A phenylalanine stands out as the only aromatic residue in this site on a putative bacterial two-component response regulator, among leucines, lysines and many acidic side chains.

Target sequence: MRAEKIMNILVAEDDIDDRLLITKAFKESFDKANLICVENGEILLQYLKRQGKFQDIEKYPLPQLILLDLNMPKKDGREALVEIKSDTELKKIPVIVFTTSKLEDDIKATYSSGTNSYITKPGTFDGLLSIGKELETYWAKTVLLPD

Starting 94-residue minibinder: MDRAEVKRGLRRLAAQLERALRRARRRGDPQAEEIEKLLRQIAVVLERADSISDERLRLDIMAIRVGLRKSDLLRYEGVRRVAEEFFARFVDAQ

Co-folded model of the target and the binder:
């Protein structure tokens, strides 16, 4: 047991540049974060349900936190959120919607589906650094998580 | 990275976005707000281009590309042509 835990954060985002930007920003601003990225809701659910290669928990650890984009191909984030929060085991993982959408209907629907919070993606790298720092302060240094 | 060339490329991209903005405004297209947001983002990068590192500038340019894709602004041929040349030169060639 380390004195400080690594926080495994599962990021679902389909844009390869956006995954790179989020990963670089959080590496600089969120000490002890381990980001695992998946590119769509289908793979997100396969990961969470430990299907196929994701049975190897040393290589693919269980996340303490999910960052979820809404607009993804194959299975979008709105559908994935509903499935996560309908599952008795998966619903305990906090989901933060992290998306470009500012639509009130998206905000209302995702909170109704059980998202922990809703963050609009900033359009700059400095904005991503700021978000990474805020998430560290709250999730790694302020609150207690199960597991 | 040649900062003068980066700034010229960003200004060409902004000019195409301004054309798209005028078209969107004439049509009452709500996309006008997304175009305005990207123009503000480009203006910030132009202001900082000489004072930040090459790495940080490349990351800010990459964030502009994400914004163009997420807003579906590459459907405008003038924007797409300028953007593809710009990103090929300053993001993908590195």
């Amino acid at each position: 047991m380390r004195a400080e835990k690594i926080m495994n954060i599962l990021v679902a985002e389909d844009d390869i540049d956006d995954r790179l930007l989020i990963t670089k920003a959080f590496k600089e601003s969120f000490d002890k974060a381990n980001l695992i990225c998946v590119e769509n809701g289908e793979i997100l659910l396969q990961y969470l349900k430990r299907q196929g290669k994701f049975q190897d928990i040393e290589k693919y650890p269980l996340p303490q936190l999910i960052l979820l984009d809404l607009n993804m191909p194959k299975k979008d984030g709105r559908e994935a959120l509903v499935e996560i929060k309908s599952d008795t085991e998966l619903k305990k993982i906090p989901v933060i919607v992290f998306t470009t959408s500012k639509l009130e209907d998206d905000i209302k629907a995702t909170y109704s589906s059980g998202t922990n919070s809703y963050i609009t993606k900033p359009g700059t790298f400095d904005g991503l650094l700021s978000i990474g720092k805020e998430l560290e302060t709250y999730w790694a240094k302020t609150v207690l998580l199960p597991d | 990275m040649d900062r003068a060339e980066v700034k010229r490329g960003l200004r060409r991209l902004a000019a195409q976005l301004e054309r798209a903005l005028r078209r969107a405004r004439r049509r009452g297209d709500p996309q006008a707000e997304e175009i305005e947001k990207l123009l503000r983002q480009i203006a910030v990068v132009l202001e900082r281009a000489d004072s930040i590192s090459d790495e940080r500038l490349r990351l800010d340019i990459m964030a502009i590309r994400v914004g163009l894709r997420k807003s579906d602004l590459l459907r405008y041929e003038g924007v797409r042509r300028v953007a593809e040349e710009f990103f090929a030169r300053f993001v993908d060639a590195q």

All structures and effects on binding here are computed from a model's assessment of the interface, not measured. Edits are always to the binder, and each variant is compared with the parent sequence, the best design up to that point.

## Variant 1

What does Met62Phe/Lys70Tyr do in helix 3?

Prediction: Predicted binding is greatly reduced. Binder Lys70 forms salt bridges with target Glu13, Asp14 and Asp69, whereas tyrosine hydrogen-bonds to target Asp18 and Lys121. Binder position 62 shifts its packing from target Asp17 and Leu21 to Leu20 and Leu21. Lost charge pairing is a plausible cause, though neither edit is tested alone.

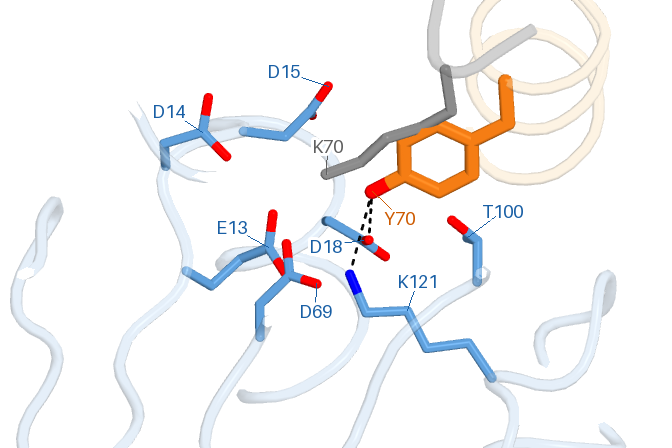
Lys70Tyr, with the old side chain gray, the new one orange, and target residues including Glu13, Asp18 and Asp69 blue. Each close-up shows one of several predicted models, with close polar atoms joined by dashes; only those that persist from model to model count as bonds in the text.

## Variant 2

How does Asp60Leu/Arg65Leu fare?

Prediction: It is far inferior by the score. In the parent sequence, Arg65 pairs with target Asp17, and Asp60 only grazes target Phe125. The variant cannot be placed reliably on the target, so blaming the missing salt bridge is an inference.

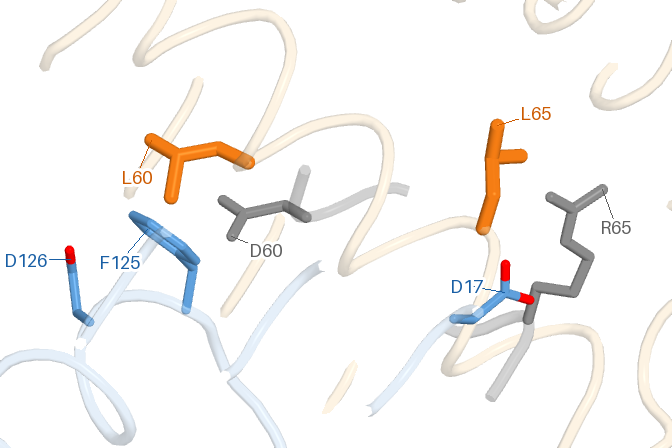
Asp60Leu/Arg65Leu with target Asp17, Phe125 and Asp126.

## Variant 3

What follows from Lys37Glu/Ile64Val?

Prediction: Predicted binding is improved, and both edits enter the parent sequence. Lys37, in binder helix 2, sits near the likewise positive target Lys102, and glutamate turns that pairing into a salt bridge. Binder position 64 has no consistent target contact before or after, making charge reversal the likelier explanation, although it is not isolated.

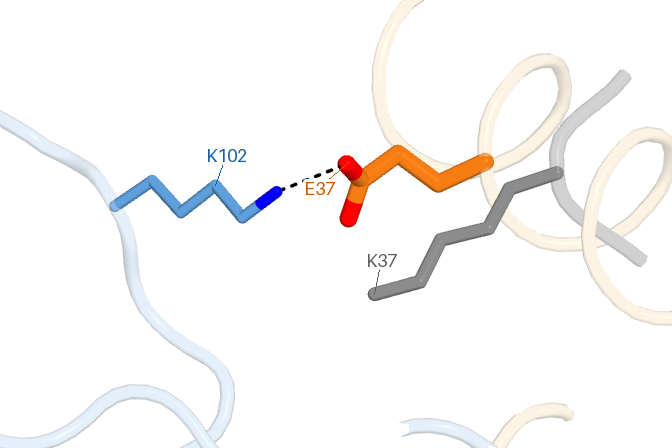
Lys37Glu with target Lys102.

## Variant 4

What is the effect of Ser51Ala/Phe87Leu?

Prediction: The pair is predicted to diminish binding. Neither binder position, 51 in a loop or 87 in helix 4, engages the target steadily in either form, so the contacts do not explain the result.

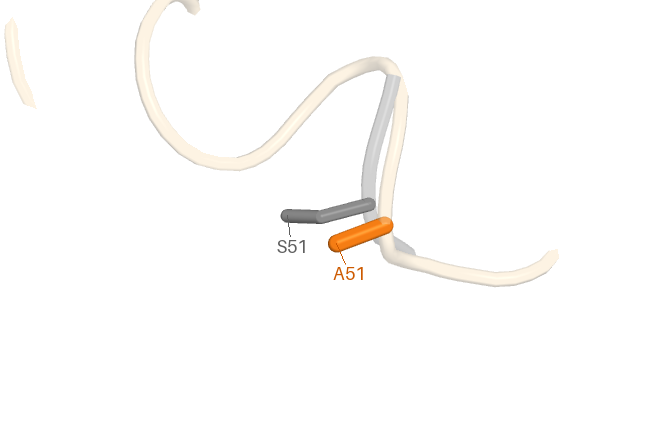
Ser51Ala, with no target residue near enough to draw.

## Variant 5

How does Asp2Ser/Met62Leu/Lys70Asn compare with the parent sequence?

Prediction: Predicted binding is essentially unchanged, and the edits are not kept. Binder Leu62 retains methionine's packing against target Asp17 and Leu21 and adds Leu20. Binder Asn70 rests against target Thr100 without lysine's salt bridges, and binder Glu37 loses its bridge to target Lys102. Binder position 2 makes no lasting contact. A gain at 62 may offset a loss at 70.

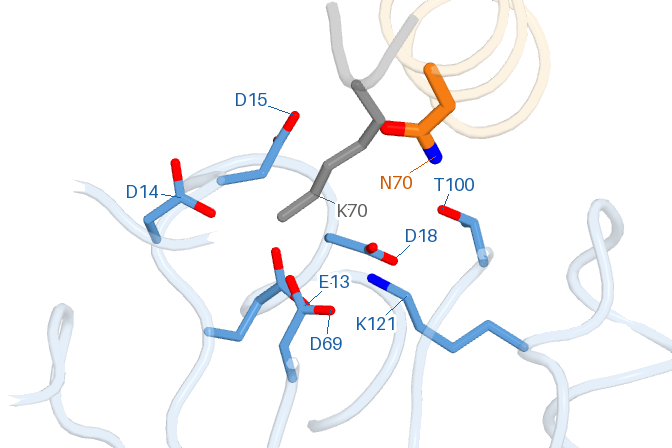
Lys70Asn with target Glu13, Asp14, Asp69 and Thr100.

## Variant 6

What happens with Gln41Asn/Arg56Lys/Arg69Met?

Prediction: Predicted binding is sharply reduced. The binder's shorter Asn41 loses glutamine's hydrogen bond to the backbone of target Gly123. Binder Lys56 stays against target Phe125 but pairs with Glu28 instead of Asp126. Binder Met69 gives up arginine's salt bridges to target Asp15 and Asp17. Any of these changes could contribute.

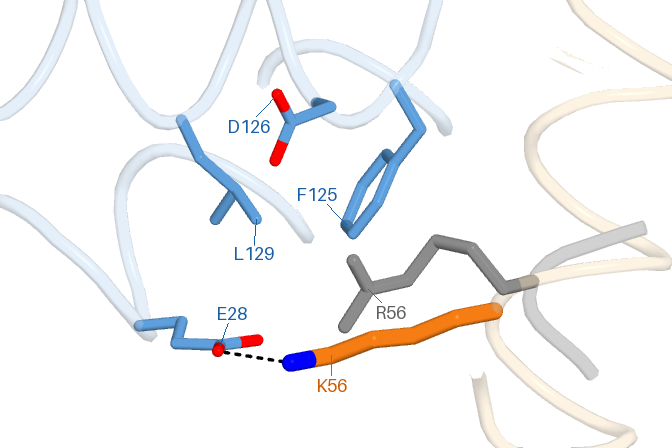
Arg56Lys with target Glu28, Phe125 and Asp126.

## Variant 7

Where does Asp2Ser/Lys70Asn/Ala93Ser stand?

Prediction: It is inferior by the score. Binder Asn70 again trades the bridges to target Glu13, Asp14 and Asp69 for packing against Thr100, and binder Glu37 again loses its bridge. Binder positions 2 and 93 have no steady target partner. The comparison with variant 5 suggests that removing Lys70 has a cost that Leu62 can mask.

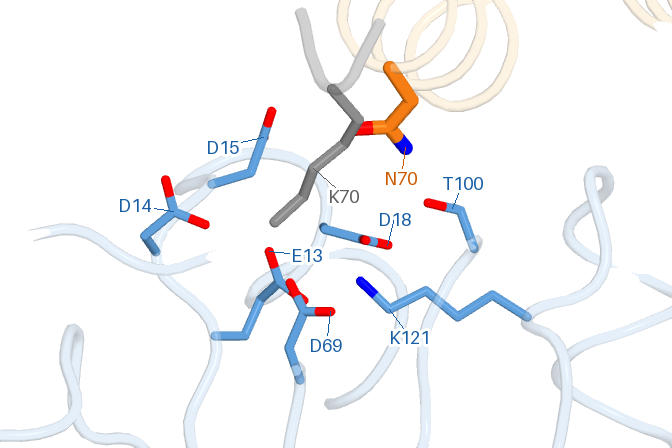
Lys70Asn with target residues including Glu13, Asp69, Thr100 and Lys121.

## Variant 8

What does Arg69Phe/Lys70Glu do?

Prediction: It is predicted to diminish binding severely. Binder Arg69 normally pairs with target Asp15 and Asp17, and binder Lys70 with the neighboring acids. The model finds no dependable arrangement for the variant. Removing both positive charges and adding a negative one probably sets the binder against this acidic patch.

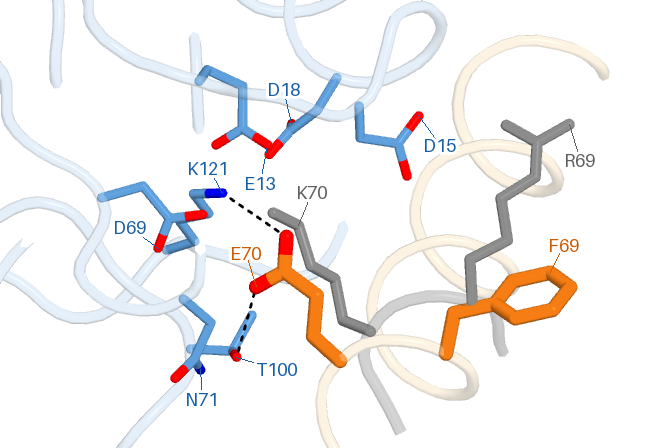
Arg69Phe/Lys70Glu with target Glu13, Asp15, Asp18 and Asp69.

## Variant 9

How does Arg48Lys/Glu55Arg/Met62Ala fare?

Prediction: By the score, it is far inferior. In the parent sequence, Arg48 pairs with target Asp126, Glu55 pairs with target Lys24, and Met62 covers target Asp17 and Leu21. The variant's placement is too uncertain to read new contacts. Binder Arg55 might repel target Lys24, and alanine might leave a packing gap.

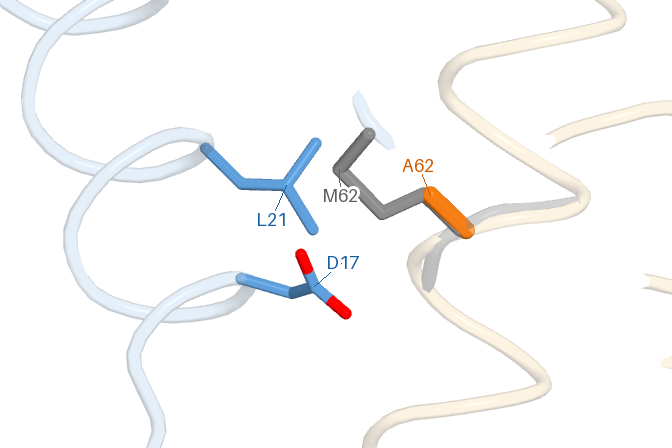
Met62Ala with target Asp17 and Leu21.

## Variant 10

What comes of Gln41Met/Leu59Asp?

Prediction: Predicted binding is strongly reduced. Binder Leu59 lies against target Leu21, Lys24 and Phe125. Aspartate keeps these neighbors and even bridges to Lys24, but a charge on such a nonpolar surface is probably costly. Binder Met41 also loses the hydrogen bond to target Gly123, so the blame may be shared.

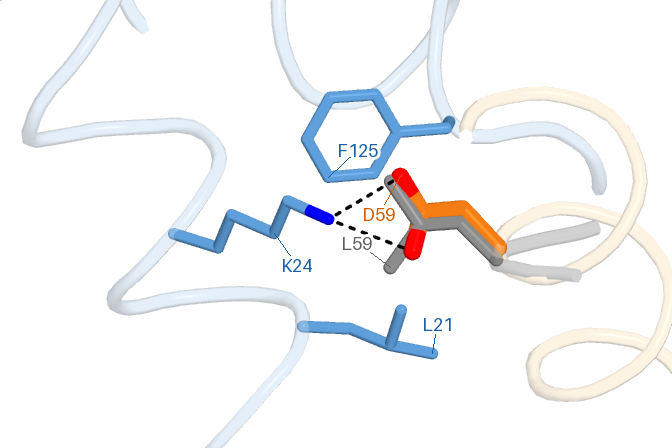
Leu59Asp with target Leu21, Lys24 and Phe125.

## Variant 11

What is the effect of Leu46Ile/Ile52Val/Met62Leu?

Prediction: The set is predicted to boost binding and joins the parent sequence. Binder Leu62 touches target Asp17 and Leu21 as methionine does, while binder positions 46 and 52 have no regular target contact. Binder Gln41 shifts its packing from target Gly123 to Thr124. The less flexible leucine may fit better, consistent with variant 5, but the contacts do not single out any edit.

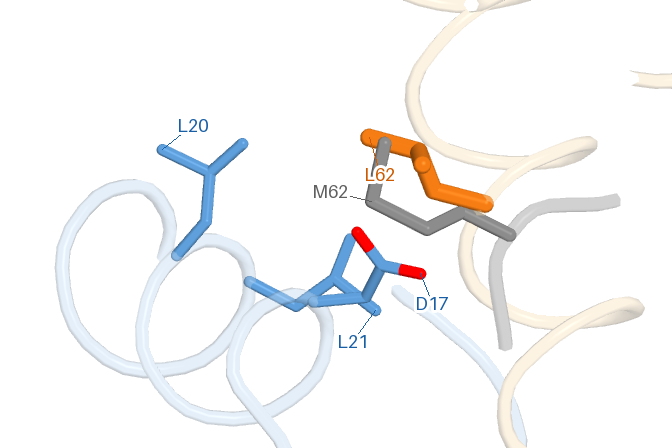
Met62Leu with target Asp17, Leu20 and Leu21.

## Variant 12

How does Leu59Phe/Leu62Met compare with the parent sequence?

Prediction: Predicted binding is reduced. Both binder positions keep their target neighbors, but binder Glu55 loses its salt bridge to target Lys24, while binder Arg56 gains one to target Glu28. The bulkier ring may disturb the local fit, or the return to methionine may undo an earlier gain.

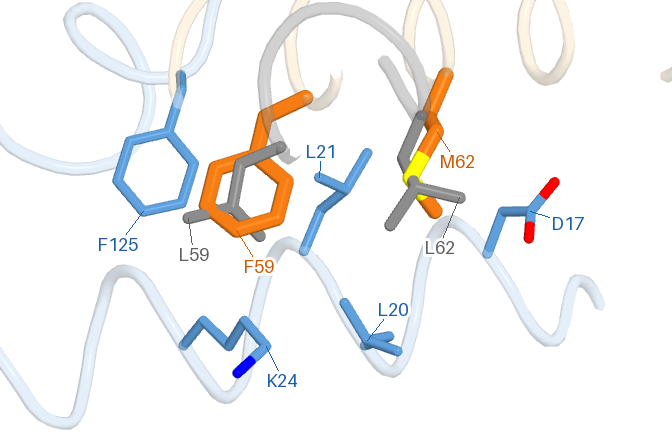
Leu59Phe/Leu62Met with target Asp17, Leu21, Lys24 and Phe125.

## Variant 13

What happens with Arg75Glu/Ala93Ser?

Prediction: Predicted binding is about unchanged, and the parent sequence stays. Binder positions 75, in a loop, and 93, in helix 4, form no stable target contacts before or after, which may be why even a charge reversal is tolerated.

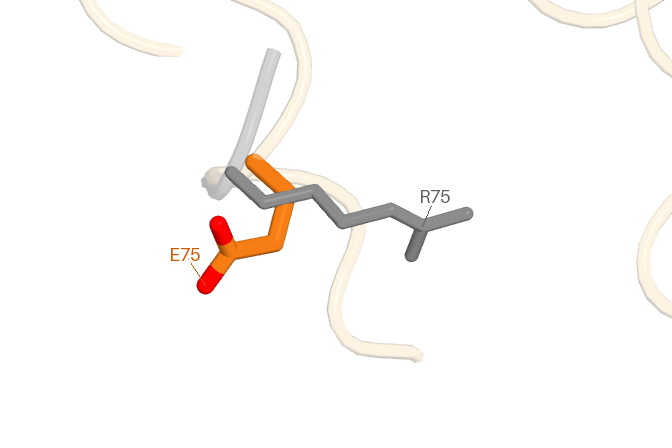
Arg75Glu, with no target residue within drawing range.

## Variant 14

Where does Gln16Glu/Ala83Phe/Ala88Glu stand?

Prediction: This variant is inferior by the score. The positions lie in binder helices 1 and 4, and neither the old nor the new side chains consistently reach the target. The contacts leave the decline unexplained.

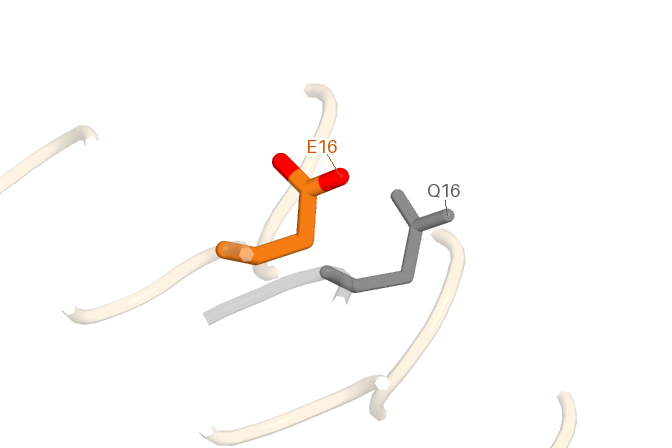
Gln16Glu, with no target residue close enough to show.

## Variant 15

What follows from Leu59Phe/Arg65Asn/Arg69Lys?

Prediction: These edits are predicted to diminish binding greatly. Binder Asn65 merely brushes target Asp17, where arginine forms a salt bridge. Binder Lys69 preserves the bridges to target Asp15 and Asp17, and binder Phe59 keeps leucine's partners. Losing Arg65, as in variant 2, is a likely contributor, though Phe59 also appears in the inferior variant 12.

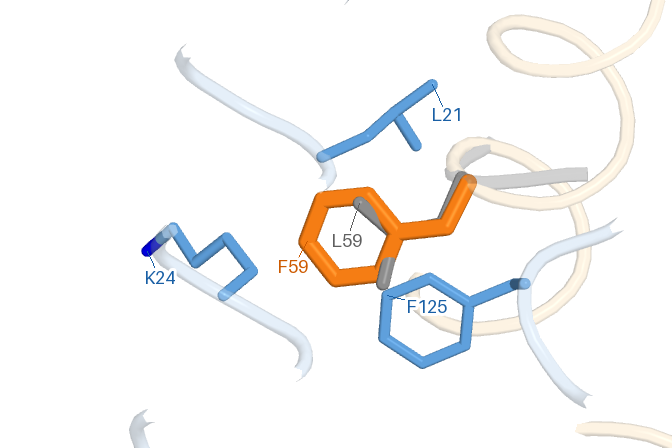
Leu59Phe with target Leu21, Lys24 and Phe125.

## What this target wants

The best design is variant 11, which carries Lys37Glu/Leu46Ile/Ile52Val/Met62Leu/Ile64Val. It is superior to the start by the score, and its interface is modelled with confidence.

Final sequence: MDRAEVKRGLRRLAAQLERALRRARRRGDPQAEEIEELLRQIAVVIERADSVSDERLRLDILAVRVGLRKSDLLRYEGVRRVAEEFFARFVDAQ

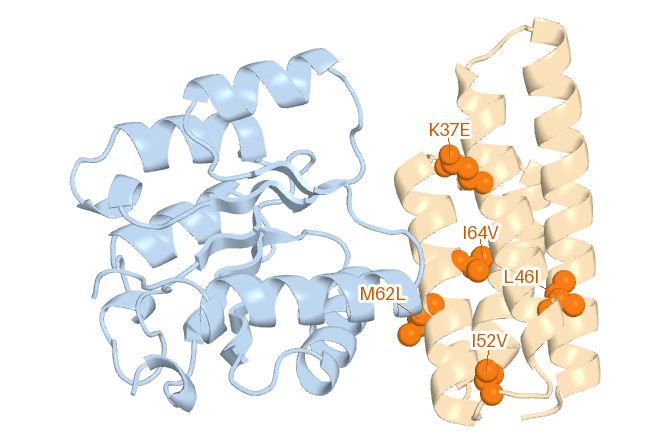
The final complex, with the target pale blue, the binder pale orange, and side chains that differ from the start as orange spheres.

The predictions favor a binder whose helix 3 carries positive charge toward the acidic patch: Arg65 for target Asp17, Arg69 for target Asp15 and Asp17, and Lys70 for target Glu13, Asp14 and Asp69. Along the same helix they favor aliphatic side chains, with Leu59 against target Leu21 and Phe125 and Leu62 against target Asp17 and Leu21. Binder Val66, never varied, extends that packing.

Around this core, the favored design keeps Gln41 hydrogen-bonded to target Gly123, Arg48 and Arg56 paired with target Asp126, and Glu55 paired with target Lys24. Glutamate appears preferable to lysine at binder position 37, although its bridge to target Lys102 is not among the final contacts.

The predictions disfavor removing the positive charges at binder positions 65, 69 and 70, and placing a charged or aromatic residue at 59. Each of these lessons is inferred from edits made in combination.